Side chains at the interface of a minibinder and an epoxide hydrolase

An arginine near the start of the target chain sets a positive charge beside a run of hydrophobic strand residues. The target is an epoxide hydrolase from Mycobacteriales, possibly one domain of it, and the design is a minibinder of 67 residues.

Target sequence: MRAIALISSPHPAALRRSTLTRRDQRHALLPTLLRYQLPIWPERLLTRNNAAEIERLVRARGCAKWLASEDFSQAIDHLRQAIQIPAAAHCALEYQRWAVRSQLRSEGRRFIRAMTQQLGMPLLHLRGDADPYVLADPVERTQRYAPHGRYISIAGAGHFSHEEAPEEVNRHLMRFLEQVHQLS

Starting design: HKSRLRPELRRPGEGVELDLPPDDPLSEYARVLAKYPTVDVVEVAKNRVYVFENFLDGVPIYIIQDQ

Predicted structure:
Amino acid sequence: MRAIALISSPHPAALRRSTLTRRDQRHALLPTLLRYQLPIWPERLLTRNNAAEIERLVRARGCAKWLASEDFSQAIDHLRQAIQIPAAAHCALEYQRWAVRSQLRSEGRRFIRAMTQQLGMPLLHLRGDADPYVLADPVERTQRYAPHGRYISIAGAGHFSHEEAPEEVNRHLMRFLEQVHQLS
Amino acid sequence: HKSRLRPELRRPGEGVELDLPPDDPLSEYARVLAKYPTVDVVEVAKNRVYVFENFLDGVPIYIIQDQ
Repeated sequence: MRAIALISSPHPAALRRSTLTRRDQRHALLPTLLRYQLPIWPERLLTRNNAAEIERLVRARGCAKWLASEDFSQAIDHLRQAIQIPAAAHCALEYQRWAVRSQLRSEGRRFIRAMTQQLGMPLLHLRGDADPYVLADPVERTQRYAPHGRYISIAGAGHFSHEEAPEEVNRHLMRFLEQVHQLS
Repeated sequence: HKSRLRPELRRPGEGVELDLPPDDPLSEYARVLAKYPTVDVVEVAKNRVYVFENFLDGVPIYIIQDQ
């Protein structure tokens, strides 16, 4: 048996539609996405000053309780170190660049089609209800592609619910993993 | 607080091989995800869990294969 679990991430077509039609989702996502299309400069921005930009982004998207916690210090150290691994910023940005450019090509249409077929398998989706980056609308639209998935809202969590509410998220993940095993 | 499913820090392209059936639509999706994000494998509750994280997004995608 195979299954998928997502933290925050919506179906790419649902996100595209939400960004095109809703001002709030567009303002949350589009400036950052367009900035990443520039060559070389985003790599420098993300890595300069010991990757301070990563901390700025995380602080903008996480809940206040988590940002004040010891857990945040560990999580932010991890992400700042990770983006500074040689080529890591470039590779992460190339994925974002591919995601935009593929919308103009047949390979992007094939990916959207394959993704839609994938959501017919057991699906768990977890979203923090205070997420300011991926709003509720693209997740609601995702349910149109995968109506049989389990969609759970994590109260008070921002974008990084797996870090902000690890006990609650782990409980849902473990329950889901048990269900997947039982269906085999 | 250390019970999170986090990928180990690796160089891009130094992840694990995806041991997924070649004709499965999930395998096609996983290959696109693995193109750029870091991937790691964790054994949890008799499942093999592939953890994909693009460090820029900061959130994981879990692809689960029952063993």

Every structure here is predicted, and every verdict on binding is computed from those structures rather than measured. Each variant is made from the current lead, the best design so far, and compared with it. Substitutions are always in the binder and carry forward only when their variant becomes the lead.

What does P25Q/Y62A do to the starting design? P25, in the binder's helix, has no steady partner, while Y62, in its third strand, pairs backbone to backbone with target A5 and rests against A5, I7 and L173. The variant is predicted to bind more weakly. Q25 meets target L119 and hydrogen bonds to the backbone of A114, Q117 and G120, but A62 only grazes target A3. Losing the ring is a plausible cause, though the two substitutions are not separated.

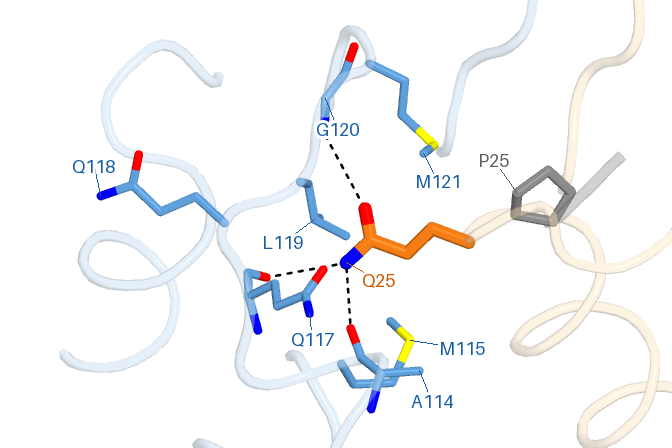
P25Q near target A114, Q117, L119 and G120, with the old side chain gray, the new one orange and target residues blue. Dashes in these pictures mark polar contacts in a single prediction; a bond that most other predictions lack is treated as absent in the text.

How does N47R fare? N47, in the second strand, lies against target L177 and hydrogen bonds to its backbone. Predicted binding is about the same. The longer arginine reaches target V180, H181 and S184, hydrogen bonding to each, while binder K46 loses target H181 and binder V49 loses target L177. The gains and losses may cancel.

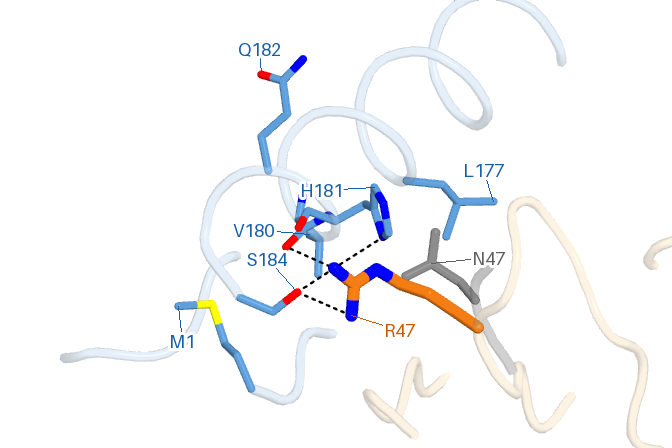
N47R with target L177, V180, H181 and S184.

What follows from D24Y? D24, in the loop before the helix, forms a salt bridge with target R2. This variant is expected to be a far weaker binder. The model cannot place it reliably on the target, so its contacts are unknown. Tyrosine is bulky and uncharged, which suggests that the charge pair, or the fit of a small side chain, helps to seat the binder.

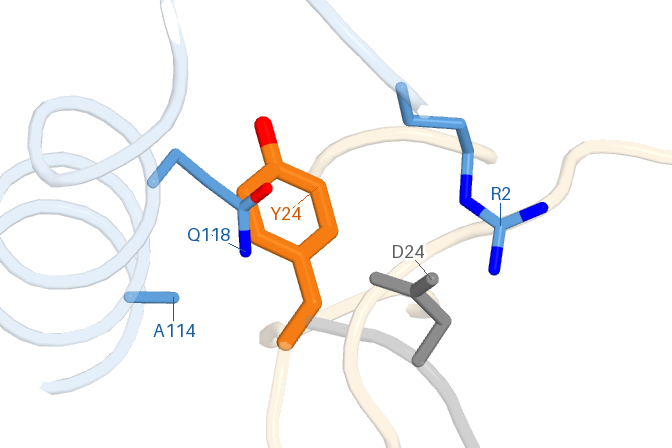
D24Y laid onto the earlier design's pose, with target R2, A114 and Q118.

What happens when R11E reverses a charge? Loop residue R11 leans on target I85. By the model, the variant is about as likely to bind as the current lead. E11 keeps that contact, and binder P25 and L33 pick up target A114 and Y95, respectively. The isoleucine probably meets the side chain's carbon stem, which either residue can supply.

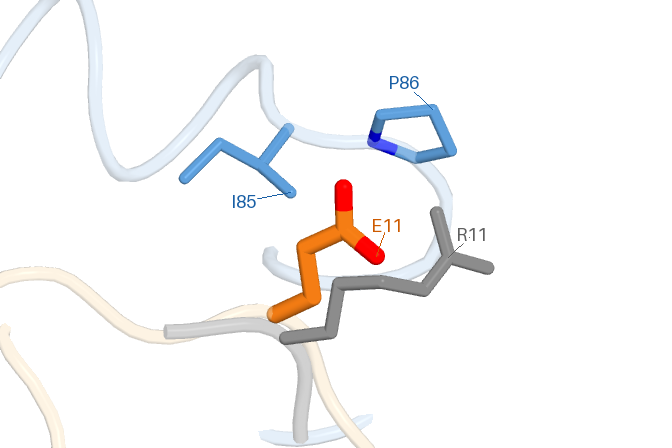
R11E beside target I85 and P86.

What is the effect of F55P? F55 sits in the loop after the second strand, against target A82. The variant is predicted to bind more tightly and becomes the current lead. P55 touches target A82 and I83, binder E53 gains a hydrogen bond to target H78, and binder P25 and P37 meet target A114 and A88. Proline restricts the backbone and may hold the loop in a shape that suits this target helix.

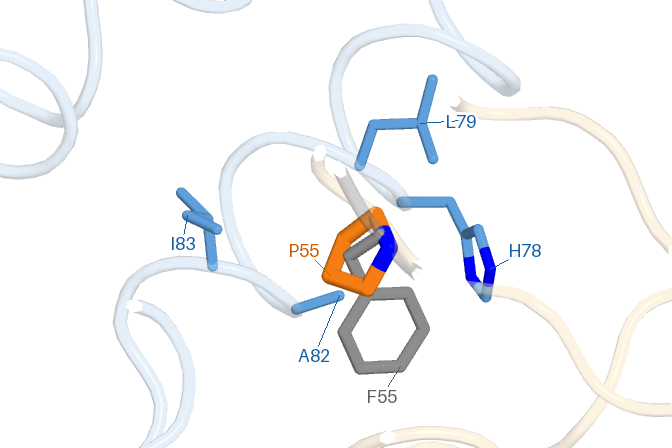
F55P with target H78, L79, A82 and I83.

With P55 in place, how does Y36V compare? In the current lead, the binder's helix residue Y36 lies against target Y95. The variant is expected to bind about equally well. The shorter valine has no steady target contact, so this meeting of aromatic rings seems to add little.

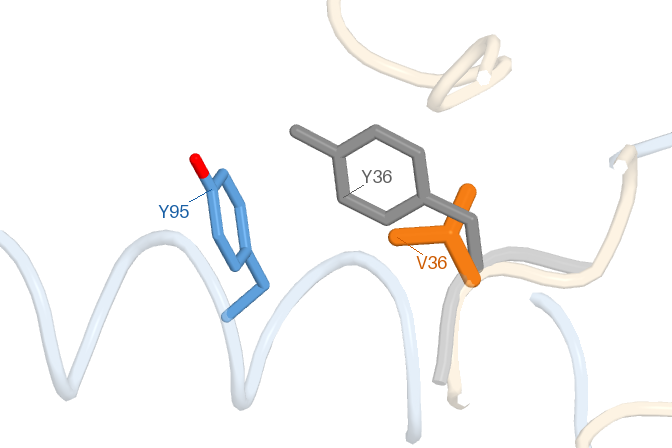
Y36V beside target Y95.

What about L33M, a turn earlier in the helix? L33 also touches target Y95. The binding prediction is essentially unchanged. M33 finds no lasting partner, and binder P12 loses target A87, which suggests that neither contact is essential.

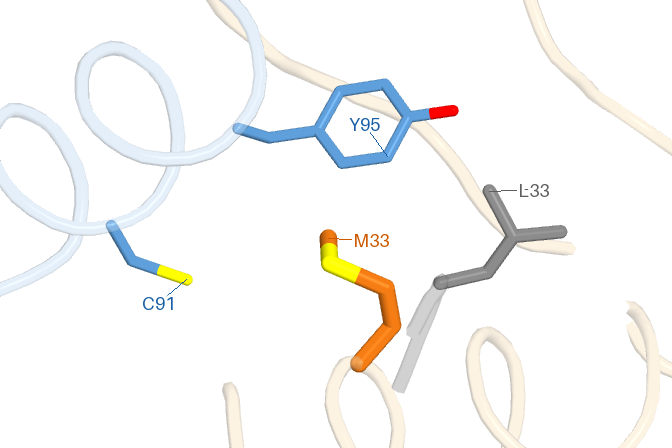
L33M with target C91 and Y95.

What does Y62T do? Y62 pairs with the backbone of target A5 and packs against A5, I7 and L173. The model makes this variant less likely to bind. T62 keeps the backbone pairing but none of the packing. Binder L5 gains target H162 and L173, while binder N47 and V49 lose target L177. Threonine generally suits strands, but it appears too small to replace the ring.

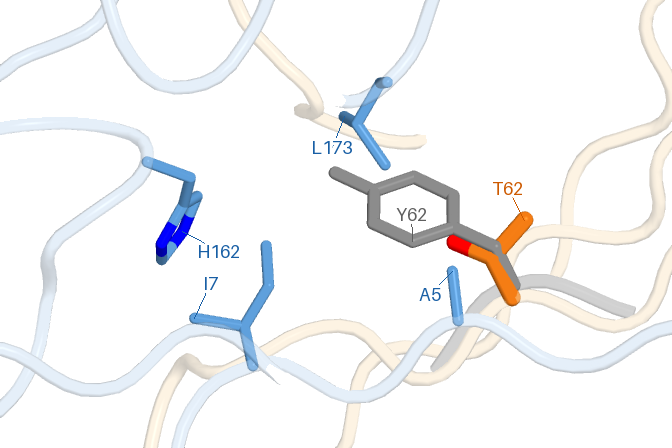
Y62T with target A5, I7, H162 and L173.

And Y62S? It replaces the same tyrosine, with its contacts to target A5, I7 and L173. Weaker binding is predicted. The backbone pairing again survives and binder L5 again reaches target H162 and L173, this time with no loss at L177. The common thread for alanine, threonine and serine is the missing ring, so strand pairing alone is probably not enough here.

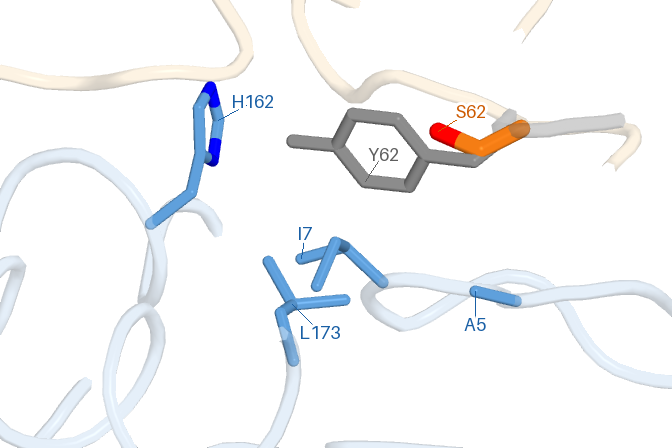
Y62S with target A5, I7, H162 and L173.

How does the pair V32F/E53M fare? V32, in the helix, touches target Y95, and E53, in the second strand, hydrogen bonds to target H78. The variant is expected to be neither a stronger nor a weaker binder. F32 reaches target Y95 and W98, while M53 exchanges the hydrogen bond for contact with target L79. The substitutions could each be neutral or could offset one another.

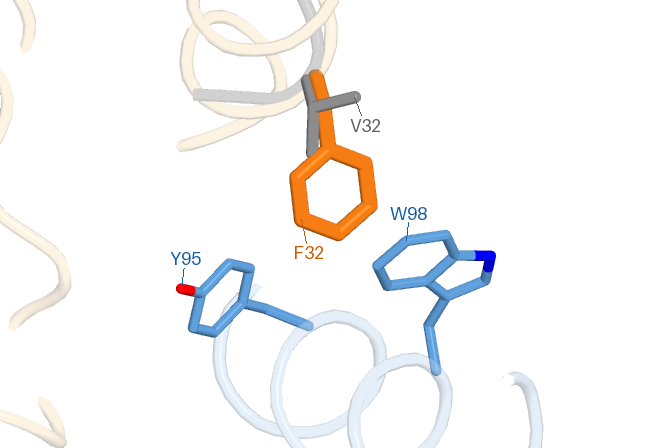
V32F with target Y95 and W98.

What comes of P7I? P7, in the binder's opening loop, only brushes target H78. Predicted binding stays level. The isoleucine makes equally little contact, binder R6 slips off target H78, and binder P60 loses a backbone hydrogen bond to target I7. Extra hydrophobic bulk apparently finds little to meet here.

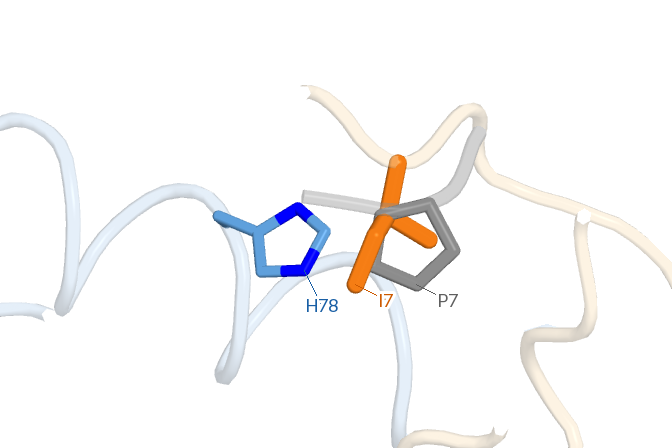
P7I beside target H78.

Where does V59M leave the design? V59, in the loop before the third strand, nestles among target I7, H159, F160 and H162. By the model, binding is about as likely as before. M59 keeps target H159 and trades the others for S8, while binder E53 loses its bond to target H78. The site seems able to accommodate more than one hydrophobic shape.

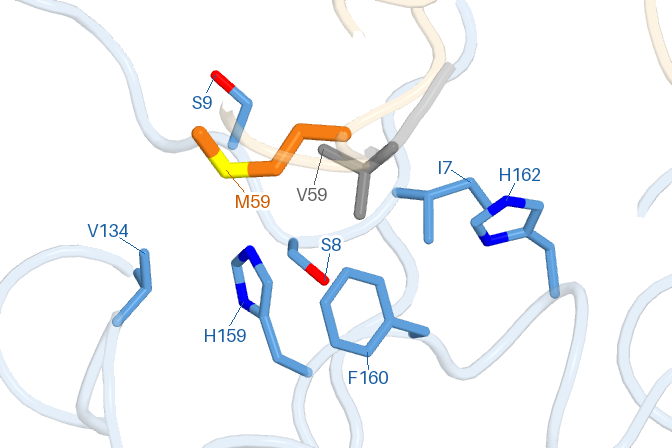
V59M with target I7, S8, H159, F160 and H162.

What does R11K change? R11 rests on target I85, and lysine retains its positive charge. The variant is predicted to bind much like the current lead. K11 only skims I85, and binder P12 loses target A87. Together with R11E, this suggests that neither charge nor close packing matters much at this position.

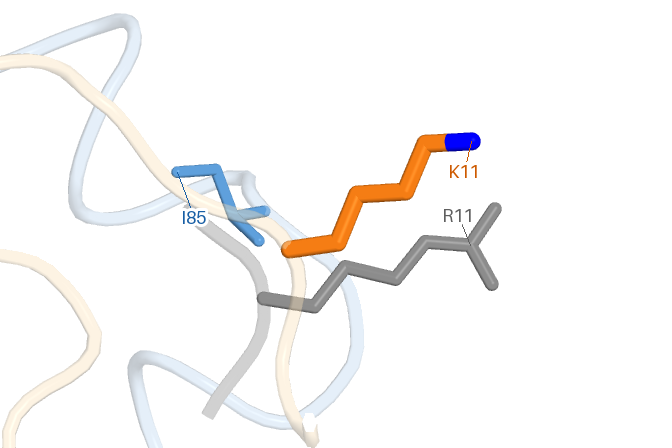
R11K beside target I85.

How does K46G compare? K46, in the turn between the first and second strands, lies against target H181. This variant is expected to be a stronger binder, and the current lead now carries F55P/K46G. G46 hydrogen bonds to H181 through its backbone, although binder P12 and L56 lose target A87 and Q96. Glycine allows backbone angles that other residues disfavor, which may let the turn present its main chain to the histidine.

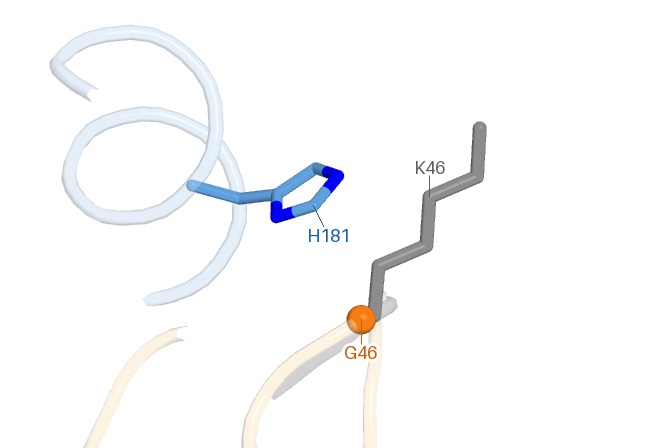
K46G beside target H181.

What happens with R10V? Loop residue R10 makes only glancing contact with target I85. The variant is less likely to bind, by the model. V10 is just as marginal. Elsewhere, binder S3 and R4 gain polar contacts with target N170 and E163, and binder D66 loses its packing against target M1. These contacts do not explain the result.

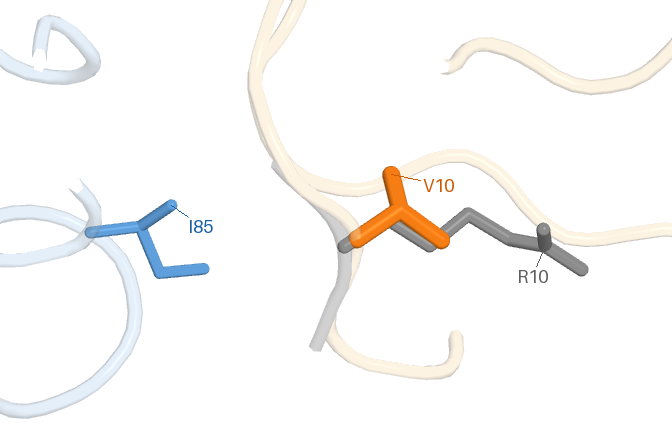
R10V beside target I85.

What does R11Y/L56F do? R11 touches target I85, while loop residue L56 sits in a hydrophobic pocket of target Y36, L46, I83, A92 and L93. The pair is predicted to bind more weakly. Y11 keeps I85, but F56 leaves the pocket for target Q96, and binder N54 loses its hydrogen bond to the backbone of target A92. Since position 11 tolerates other changes, a poor fit of the rigid ring at 56 is plausible, though not isolated.

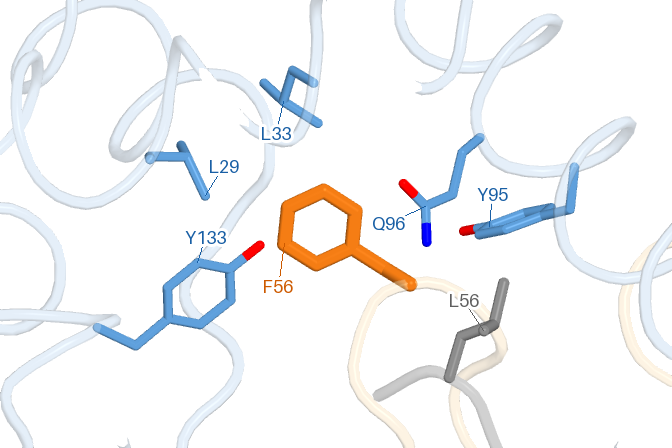
L56F with target Y95, Q96 and Y133, the old binder laid onto the new pose.

How about K35I/L56N? K35, in the helix, lies along target Y95 and W98, and L56 occupies the pocket around target L46 and L93. A weaker binder is expected. The pose shifts, I35 has no steady contact, and N56 rests against target Q96 with a backbone hydrogen bond. Binder R6 also loses its salt bridge to target E163. A polar amide probably suits the pocket poorly, but K35I may share the responsibility.

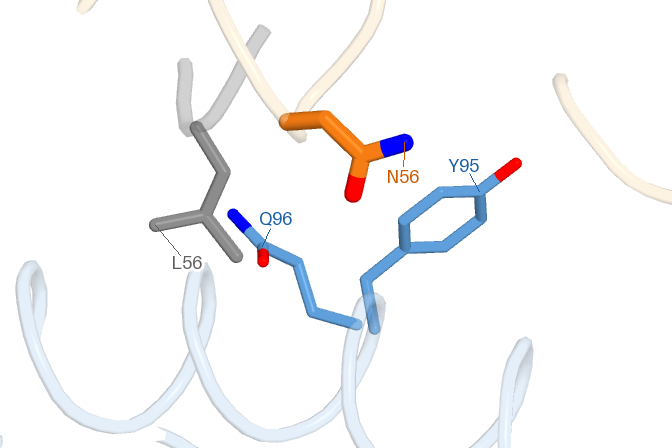
L56N with target Y95 and Q96, the old binder laid onto the new pose.

What is the effect of P37M/D66P? P37, just after the helix, touches target A88 and A92. D66, in the third strand, pairs with the backbone of target M1 and hydrogen bonds to target H181 and S184. The variant is predicted to bind more tightly and becomes the current lead. M37 meets target Y95, as does binder L33, and binder Y36 gains target C91 and E94. P66 gives up the hydrogen bonds and lies against target M1, V180 and S184. Added nonpolar packing may outweigh the lost bonds, but neither substitution can be credited alone.

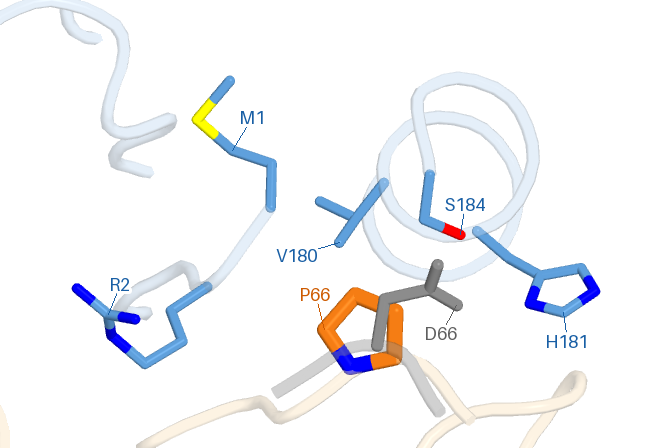
D66P with target M1, V180, H181 and S184.

The best design overall carries P37M/K46G/F55P/D66P and is expected to be a far stronger binder than the start, with a confidently modelled interface.

Final sequence: HKSRLRPELRRPGEGVELDLPPDDPLSEYARVLAKYMTVDVVEVAGNRVYVFENPLDGVPIYIIQPQ

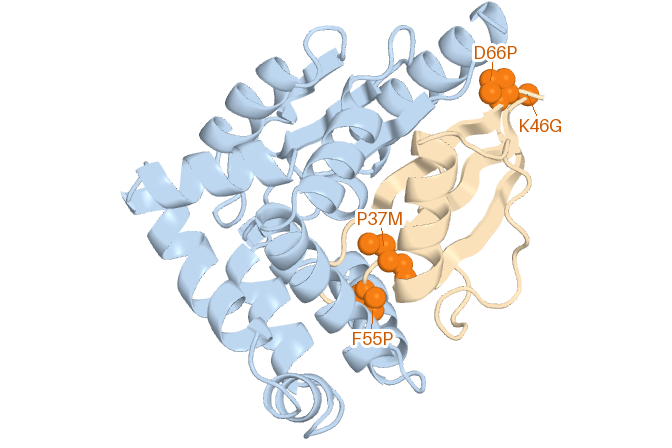
The whole final complex, with the target pale blue, the binder pale orange and the side chains that differ from the start as orange spheres.

For this target, the predictions favor a binder strand that pairs with target A3 and A5 and carries a large side chain, tyrosine here, at position 62 to cover target I7 and L173. They also favor aspartate at binder position 24, opposite target R2, and leucine at 56 in the pocket of target Y36, L46, A92 and L93, although the evidence for leucine comes only from paired substitutions.

Around these anchors, the model prefers proline at binder position 55 against target A82 and I83, and glycine at 46 beside target H181. Methionine at 37 and proline at 66 are favored as a pair, meeting target Y95 and the two ends of the target chain. Binder positions 7, 11, 33, 36, 47 and 59 accept the single substitutions tried with little predicted change.

The changes to avoid, by these predictions, are small side chains at binder position 62, valine in place of R10, probably an aromatic or polar residue at 56, and above all trading the charge of D24 for a bulky neutral ring.